Interviewer: The target is 2-amino-4-hydroxy-6-hydroxymethyldihydropteridine pyrophosphokinase from Pseudomonadota, and the binder is a minibinder of 67 residues.
Target sequence: MNHEVSHTLCYLGLGGNLGHPMALFDEVIDYFRAHSCAKAVRESLRFESAPVDATGPNYVNSVLELMWQGNAEQLLHTCMAIESQLGRVRTTRNAPRPIDVDVLLFGQQTVNTSQLKVPHPRMHLRRFVLDPLLQLNPEIEIPGLGPAKNHLPGTLDQIVKAI
Starting binder: QRPPRFLFFKDLEPEQRRAIRAEYRRMRAEGRDEAEMEPFLAPDGRRYRATLRLSRPGAEKALIQEL

Predicted starting complex, target first:
Amino acid sequence: MNHEVSHTLCYLGLGGNLGHPMALFDEVIDYFRAHSCAKAVRESLRFESAPVDATGPNYVNSVLELMWQGNAEQLLHTCMAIESQLGRVRTTRNAPRPIDVDVLLFGQQTVNTSQLKVPHPRMHLRRFVLDPLLQLNPEIEIPGLGPAKNHLPGTLDQIVKAI
Amino acid sequence: QRPPRFLFFKDLEPEQRRAIRAEYRRMRAEGRDEAEMEPFLAPDGRRYRATLRLSRPGAEKALIQEL
């Protein structure tokens, strides 16, 4: 009997510039490494870029690669759960969230609902996504858009530096 | 301990789906990155709350969780 347990190679985008984003990223990684539905967790190098408002801290971004047991919506809910856990100490409800955990790719699947869009519809336009993604998997394909590496040249005017 | 119950957007009644889409439009117009909707009663007889999020890359994300 085939008791197939489906795992899907997924990519998540991590981003933040408030509080201690490097420590928050470590907590996200620890969360997924301890999660029963996730395995083979790898993080890219971390990258920073200057904020649009020169008075703010730099943004930090990375990409997390993992094998996920479940569907894309369950992964989304898990991403939102860790965002909530790490945002629990916010003093106001309108305060900016200290970390975003976004689903970028879910295998070669396409999901297009008001709840979730995968591939992330703008990932190919954002160097802070492309640099970490390509560092992990230089040959990664974006469903419907071809190799991610082919999109990098159009983003090079965005200043992004590895940490 | 039993796992939390969740709903997916596709499983919501049309009225609730419309309310969620309208709230995203307000969130974008007002520059908010998160909102909690009023609780609602689902067809399964249980109460849920939708938490809506906009990430900095602009992704719409929703968690629809039993209260």
Everything said here about structures and outcomes is computed by a structural model; it is plausible, but no experiment has checked it. The first step is S55D, on the binder's third strand. Is this replacement likely to hurt the interaction with the target?

Designer: Yes, it is predicted to hurt it, so the starting binder stays the running best. Asp55 brings a negative charge where Ser55 was small and neutral. Neither version settles into a pose that can be trusted, though, so there are no reliable contacts to explain the result.

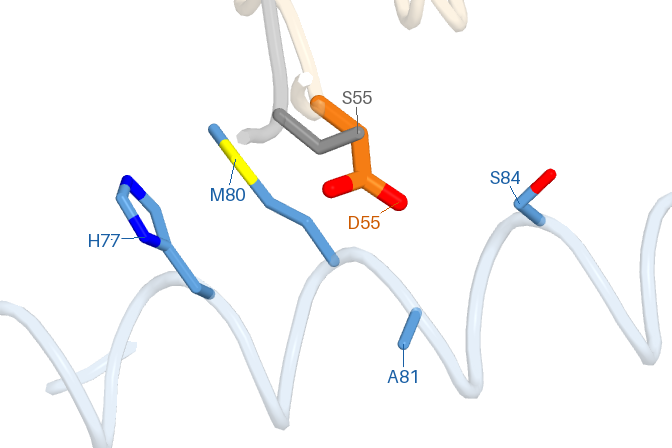
S55D, with the old side chain in gray, the new one in orange and the target's His77, Met80, Ala81 and Ser84 in blue; the old binder is laid onto the new pose. Dashes in these pictures mark polar contacts in a single prediction; the text follows the consensus of the predictions, so the two can differ.

Interviewer: Next is E60Q, on the binder's fourth strand. A colleague thinks this variant binds more poorly than the running best. Is that true?

Designer: No, it is predicted to bind more strongly, and E60Q is carried forward. The binder now has a confident pose, in which the Gln60 side chain hydrogen-bonds to the backbone of the target's Ser114. Glu60 had no dependable pose to compare with. A plausible reason is that the amide stays polar without carrying a charge.

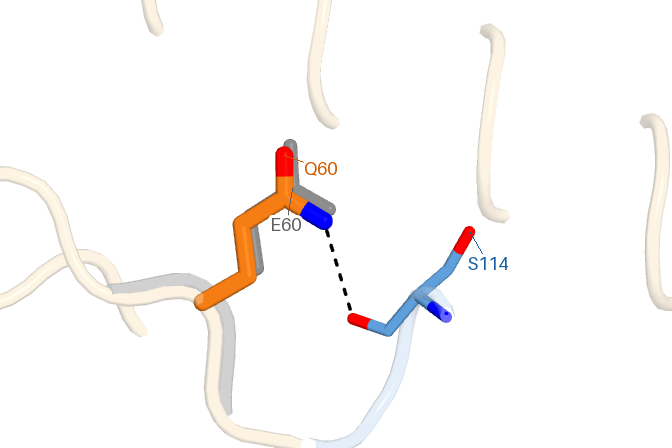
E60Q beside the target's Ser114.

Interviewer: The following step pairs R21E with Y24F, both on the binder's first helix. Estimate whether the pair improves, impairs or maintains binding.

Designer: It likely improves binding, and both replacements are kept. Arg21 had only a marginal contact with the target's Ser114, whereas Glu21 hydrogen-bonds to it. Tyr24 had lain against that same serine, and Phe24 scarcely meets it. Elsewhere, the binder's Glu34 gains a salt bridge with the target's Arg90. The new polar contacts may outweigh what Tyr24 gave up, but the two replacements came together, so neither can claim the gain.

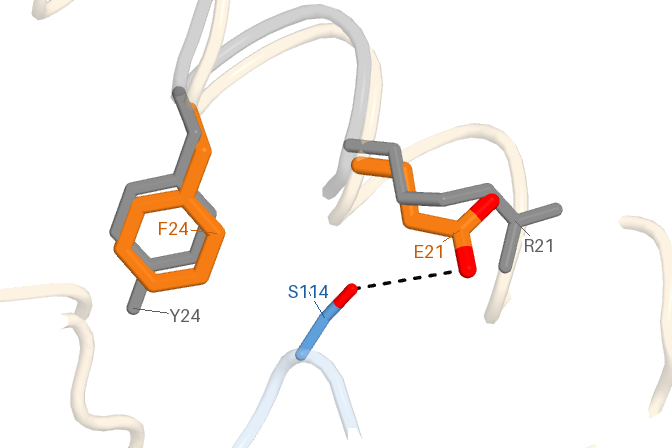
R21E and Y24F beside the target's Ser114.

Interviewer: Now F8H, in a loop near the binder's start, together with G58P on strand four. Does this variant enhance binding?

Designer: No, binding is predicted to be about the same, so the running best stands. Phe8 rests against the target's Glu73; His8 does too and adds a hydrogen bond, as a polar ring can. At position 58, the glycine's backbone hydrogen bond to the target's Arg122 disappears, and Pro58 makes only glancing contact there. The binder's Arg56 and Pro57 also lose backbone hydrogen bonds, to Asp100 and Arg126. Gains at one end may be offsetting losses at the other.

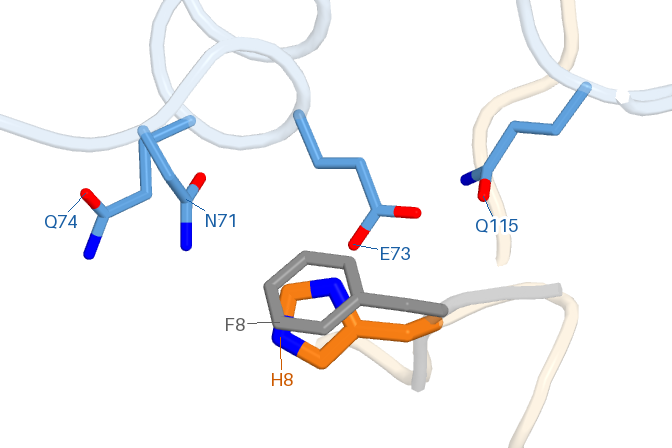
F8H with the target's Asn71, Glu73, Gln74 and Gln115.

Interviewer: The next step joins A29R on the first helix with A59V on the fourth strand. Would that bind better or worse than the running best?

Designer: Worse, according to the prediction, and neither replacement is kept. Position 29 has no steady contact with the target, as alanine or as arginine. Val59 does pack against the target's Asp102 and His120, which Ala59 only grazed, but the backbone hydrogen bond from the binder's Arg56 to Asp100 is lost. Perhaps the bulkier side chain disturbs its surroundings; the pair alone can't show which replacement is responsible.

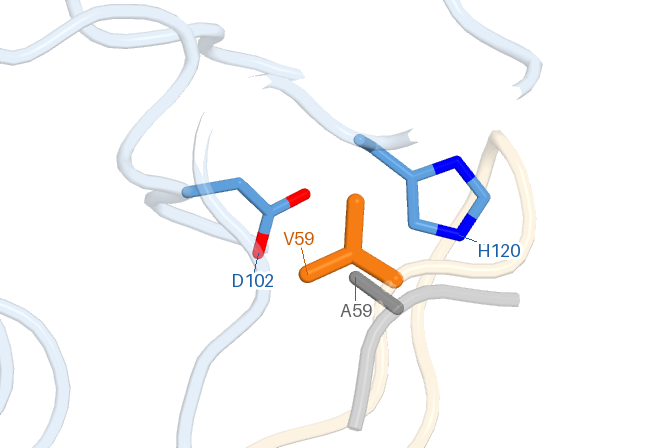
A59V with the target's Asp102 and His120.

Interviewer: Then E21Y on the first helix, with K61M on the fourth strand. Is this likely to hurt the interaction?

Designer: Yes, and by a large margin: the variant has no confident pose, and the running best stays. Glu21 gives up its hydrogen bond to the target's Ser114. Lys61 had been doing far more: it packs on Leu76 and Met80, forms salt bridges with Glu83 and Asp102, and hydrogen-bonds through its side chain to the backbone of Val101. Methionine has length and grease but no charge, which probably matters beside two acids. The two losses can't be separated here.

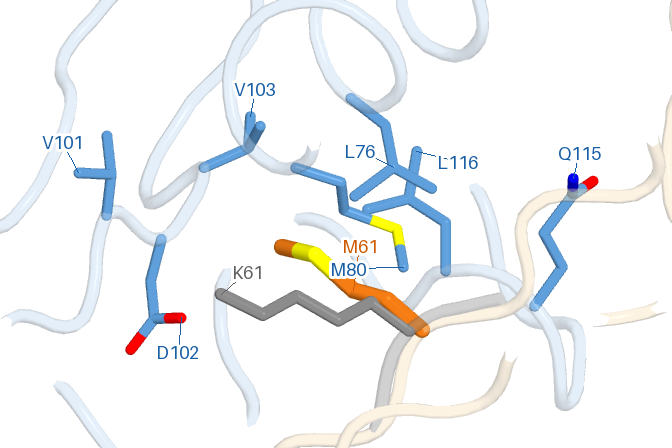
K61M, laid onto the earlier design's pose, with the target's Leu76, Met80, Val101, Asp102, Val103, Gln115 and Leu116.

Interviewer: The next pair is F8K in the early loop and E21S on the first helix. My colleague expects poorer binding than the running best. Is your colleague's view the same?

Designer: Your colleague is right, and the predicted drop is large, so nothing is carried forward. Lys8 still lies against the target's Glu73, as Phe8 did. Ser21, however, only brushes Ser114, where Glu21 had a hydrogen bond, possibly because its side chain is shorter. The whole binder also shifts on the target, so the fall can't be pinned on either replacement.

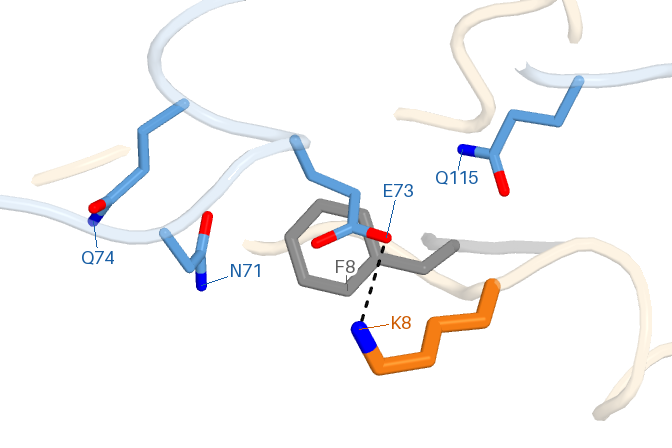
F8K with the target's Asn71, Glu73, Gln74 and Gln115.

Interviewer: Here A59V comes back by itself. Estimate its effect on binding.

Designer: It likely impairs binding, and Ala59 stays. So on this background, A59V is enough to do harm without A29R. Val59 again packs on the target's Asp102 and His120, yet the surroundings pay for it: the binder's Glu34 loses its salt bridge with Arg90, Arg56 loses its backbone hydrogen bond to Asp100, and Lys61 ends up close to Arg97, which has the same charge. Those polar losses may outweigh the added greasy contact.

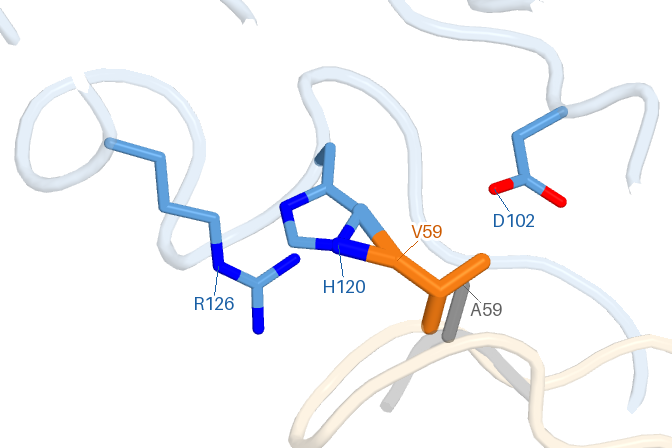
A59V with the target's Asp102, His120 and Arg126.

Interviewer: What about L54F on the third strand with G58Q on the fourth? Does the variant enhance binding?

Designer: No, it is predicted to reduce binding severely, and the running best is unchanged. Both original residues hold the target through their backbones, Leu54 to Arg97 and Gly58 to Arg122. With the replacements there is no confident pose, so neither bond can be counted on. Both new side chains are larger, and crowding is a possible cause, but the pair doesn't say which one matters.

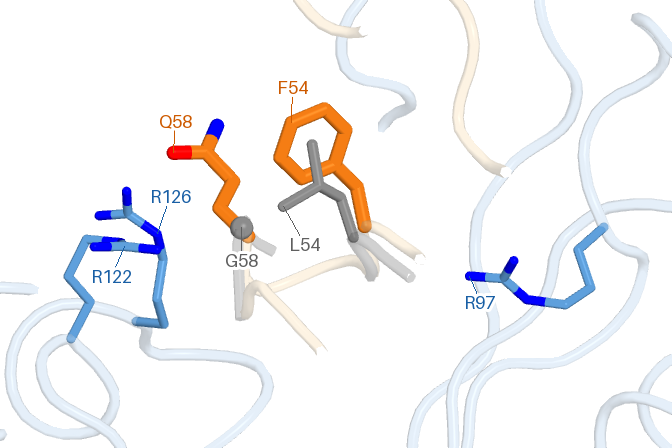
L54F and G58Q with the target's Arg97, Arg122 and Arg126.

Interviewer: The next step is a single replacement, S55M, on the third strand. Better or worse than the running best?

Designer: Far worse, by the prediction, so Ser55 stays. The serine packs on the target's Asp100 and hydrogen-bonds to Asp102. Met55 keeps only packing, against Asp102. The binder's Arg56 and Pro57 also lose their backbone hydrogen bonds to Asp100 and Arg126, while Pro57 gains packing on His120. The likely reason is that methionine can't replace serine's hydrogen bond beside these acids.

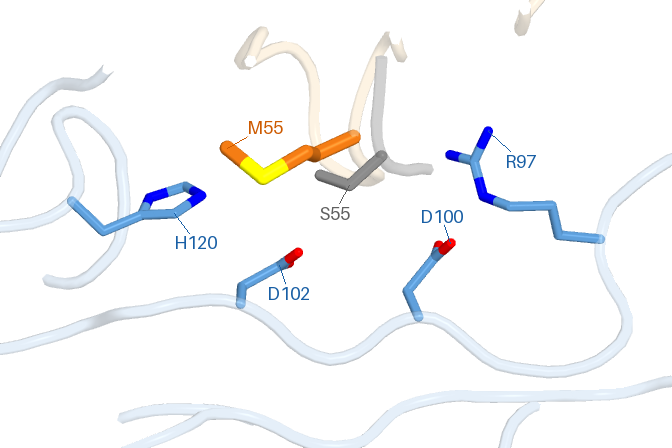
S55M with the target's Arg97, Asp100, Asp102 and His120.

Interviewer: Now F8D in the early loop, along with A62V on the fourth strand. Is the pair likely to hurt the interaction?

Designer: Yes, it likely weakens it, and neither is kept. Asp8 still touches the target's Glu73, but now sets one acid against another, which is a plausible drawback. Ala62 is paired backbone to backbone with Gln115; Val62 keeps packing and one backbone hydrogen bond there, but loses part of that pairing. The binder's Pro57 also trades its backbone hydrogen bond to Arg126 for packing on His120. The blame can't be divided between the two.

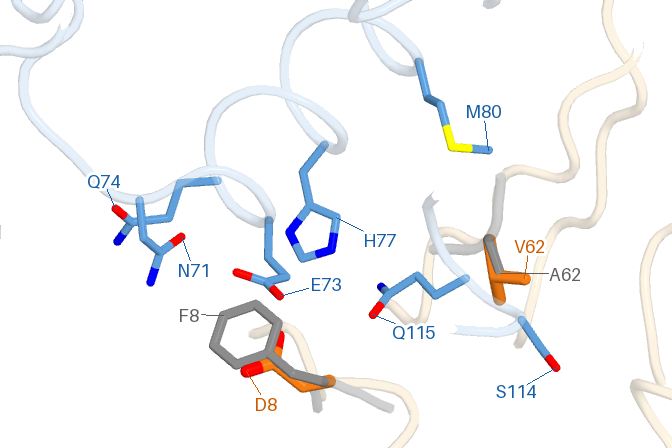
F8D and A62V with the target's Asn71, Glu73, Gln74, His77, Met80, Ser114 and Gln115.

Interviewer: Next, K61V alone, on the fourth strand. My colleague believes it binds more poorly than the running best. Do you agree?

Designer: Yes, much more poorly in the prediction, and Lys61 stays. The lysine's packing on the target's Leu76 and Met80, its salt bridges with Glu83 and Asp102, and its hydrogen bond to Val101's backbone are all gone from any pose worth trusting. Valine is short and uncharged, so it probably can't satisfy the acids. With no second replacement present, the loss belongs to this position.

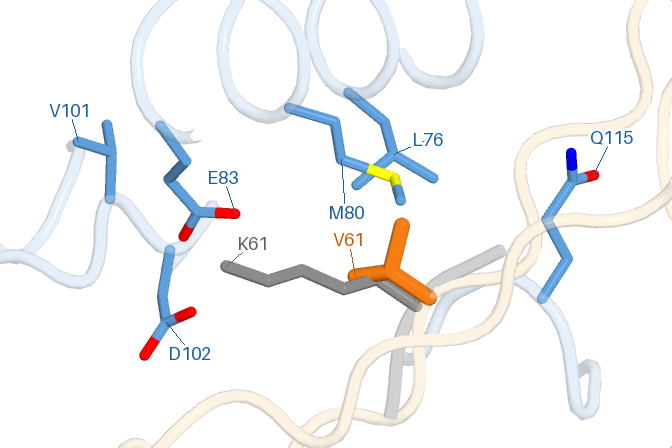
K61V, laid onto the earlier design's pose, with the target's Leu76, Met80, Glu83, Val101, Asp102 and Gln115.

Interviewer: The following step combines F6T with R56Y, each in a loop of the binder. Improve, impair or maintain?

Designer: It likely impairs binding, and strongly, so the running best holds. Phe6 packs on the target's His77. Arg56 hydrogen-bonds to Asn17, packs on Tyr59, and uses its backbone to hydrogen-bond to Asp100. The variant has no confident pose to set against these. Losing an aromatic ring at one site and a positive charge at the other may both matter, but they were tried only together.

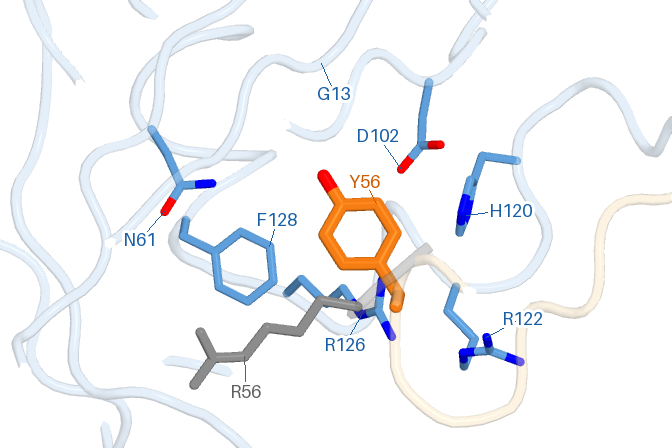
R56Y with the target's Gly13, Asn61, Asp102, His120, Arg122, Arg126 and Phe128.

Interviewer: Then R53N on strand three and L63V on strand four. Does this pair enhance binding?

Designer: No, it is predicted to reduce binding greatly, and both original residues stay. Arg53 has a salt bridge with the target's Glu83, hydrogen bonds to Ser84 and to Met80's backbone, and packing on Met80 and Arg97, despite sharing a charge with that arginine. Leu63 packs on His77 and Met80. No confident pose remains afterward. Asparagine's lack of charge is a likely weakness, though the smaller valine may contribute as well.

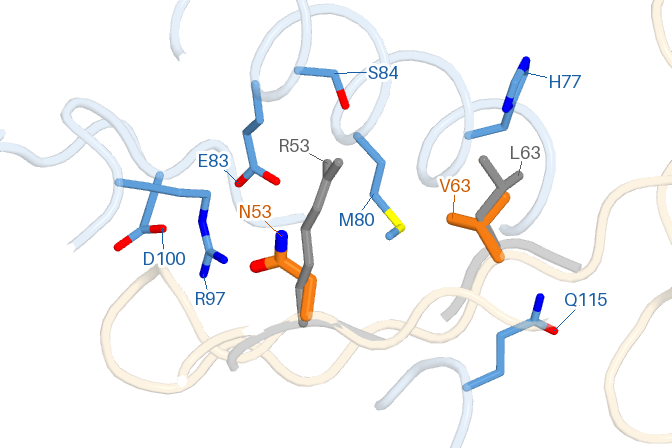
R53N and L63V, laid onto the earlier design's pose, with the target's His77, Met80, Glu83, Ser84, Arg97, Asp100 and Gln115.

Interviewer: A29E is next, alone, on the first helix. Would it be better or worse than the running best?

Designer: Neither; the prediction puts it at about the same, and Ala29 is retained. Neither residue makes steady contact with the target, which probably explains the small effect. The binder's Pro57 does lose its backbone hydrogen bond to Arg126, and the contacts don't show why.

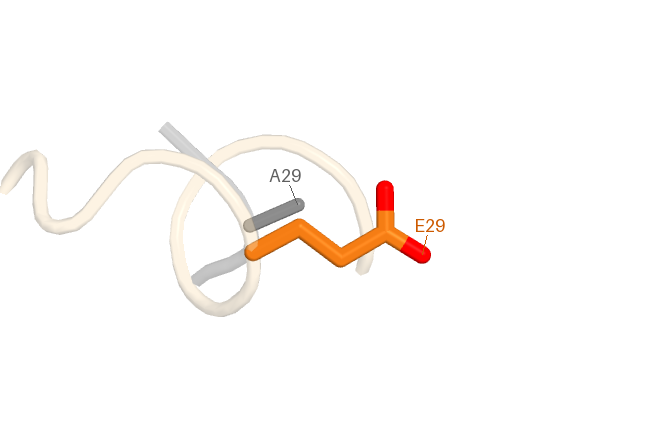
A29E, where no target residue is close enough to be drawn.

Interviewer: Now F8H and A59V are made together, in the early loop and on strand four. Is this likely to hurt the interaction?

Designer: No, it should help, by the prediction, and both are carried forward. His8 hydrogen-bonds to the target's Glu73, where Phe8 only packed. Val59 packs on Asp102 and His120. The neighboring Phe9 moves, leaving Ser114 and a backbone hydrogen bond to Gln115 for packing on Glu73, Leu76 and Leu116. That greasier setting may suit its aromatic ring. A59V alone was predicted to do harm, so its value seems to depend on its partner; F8H has not been tried alone.

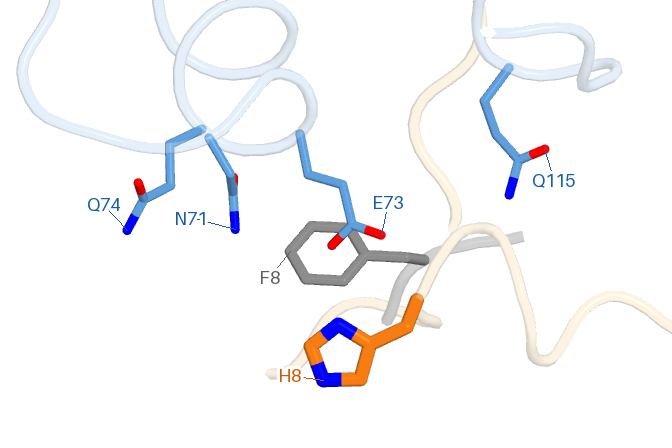
F8H with the target's Asn71, Glu73, Gln74 and Gln115.

Interviewer: The next variant has A29R on the first helix and G58P on the fourth strand. My colleague says it binds more poorly than the running best. Is that so?

Designer: It is; the predicted loss is large, and neither replacement is kept. Position 29 still has no steady contact. Pro58 even gains a backbone hydrogen bond to the target's Arg122, which Gly58 merely grazed. But the binder's Phe9 swings back to Ser114 and Gln115, leaving Glu73, Leu76 and Leu116. Losing that greasy packing may be part of the cost, though the contacts don't reveal which replacement triggers it.

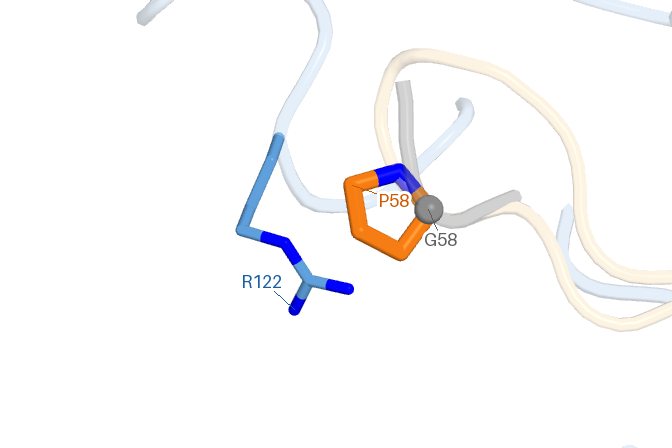
G58P with the target's Arg122.

Interviewer: What do you estimate for E21H on the first helix with D33S in a loop?

Designer: Binding is likely impaired, and badly, so both acids stay. Glu21 hydrogen-bonds to the target's Ser114 and now also forms a salt bridge with Lys117. Asp33 has salt bridges with Arg90 and Arg97, and hydrogen-bonds to Arg97 through both its side chain and its backbone. The variant has no confident pose. Removing two negative charges that face basic residues is a likely cause, but their shares are unknown.

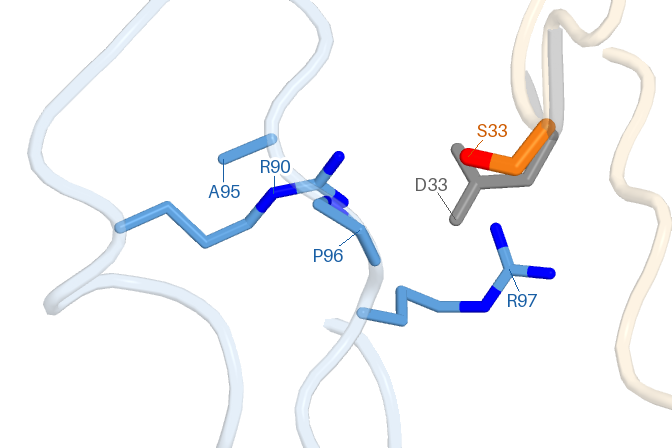
D33S, laid onto the earlier design's pose, with the target's Arg90, Ala95, Pro96 and Arg97.

Interviewer: And P43R in a loop, with G58P on strand four? Does that enhance binding?

Designer: No, it is predicted to reduce binding sharply, and the running best stays. Position 43 has no steady contact before or after, and Pro58 loses even the light touch Gly58 had on the target's His120 and Arg122. The binder's Phe9 again gives up Glu73, Leu76 and Leu116, while Thr51 gains packing on Met80. The lost aromatic packing may matter, but the contacts don't say which replacement causes it.

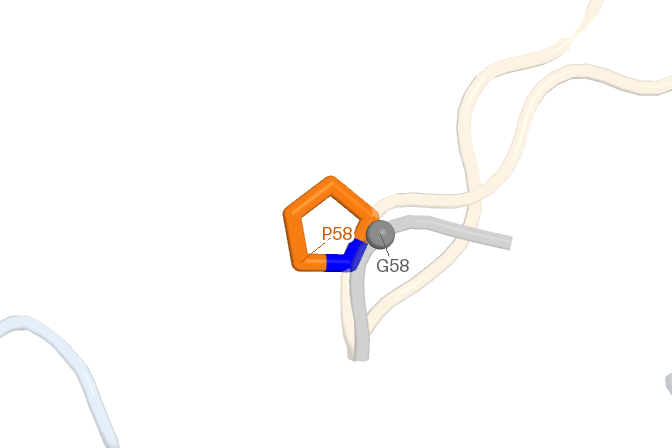
G58P, where no target residue is close enough to be drawn.

Interviewer: Where does that leave the design?

Designer: The best one overall is the version with F8H and A59V added to E60Q, R21E and Y24F. It is predicted to be far better than the starting binder, with a confident pose.
Final binder: QRPPRFLHFKDLEPEQRRAIEAEFRRMRAEGRDEAEMEPFLAPDGRRYRATLRLSRPGVQKALIQEL

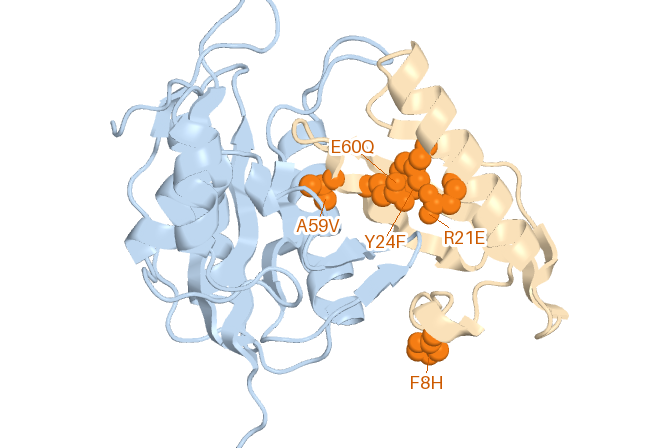
The whole final complex, with the target in pale blue, the binder in pale orange and the side chains that differ from the start as orange spheres.

Interviewer: So what does this target want from a binder?

Designer: The predictions favor matching its charges first. Lys61 is the clearest case: it sits between Glu83 and Asp102 with greasy Leu76 and Met80 beside it, and both neutral replacements fail, valine even by itself. A long, positively charged side chain fits there. Arg53 probably plays a similar role at Glu83. Toward the target's basic residues the need reverses: Asp33 meets Arg90 and Arg97, and Glu21 meets Lys117. The evidence for Arg53, Asp33 and Glu21 comes from paired replacements, so it is less certain.

Position 55 favors a small, polar, uncharged serine near Asp100 and Asp102. Methionine alone is predicted to be far worse, and aspartate also did worse, though without a reliable pose. Position 60 favors glutamine over glutamate, next to Ser114.

Greasy side chains belong where the target offers matching surface: Phe9 against Leu76 and Leu116, Leu63 against His77 and Met80, and Phe6 against His77. At position 8, histidine looks suitable beside Glu73, while lysine and aspartate appear only in losing pairs. Valine at 59 is favored only together with His8.

As for what to avoid, the predictions advise against trading Lys61's charge for grease, and against disturbing the strand that carries Gly58. Proline there is neutral at best and otherwise part of large losses, and glutamine is in a losing pair too, always with a second replacement involved. Position 29 touches nothing steadily, so there is little to gain from it.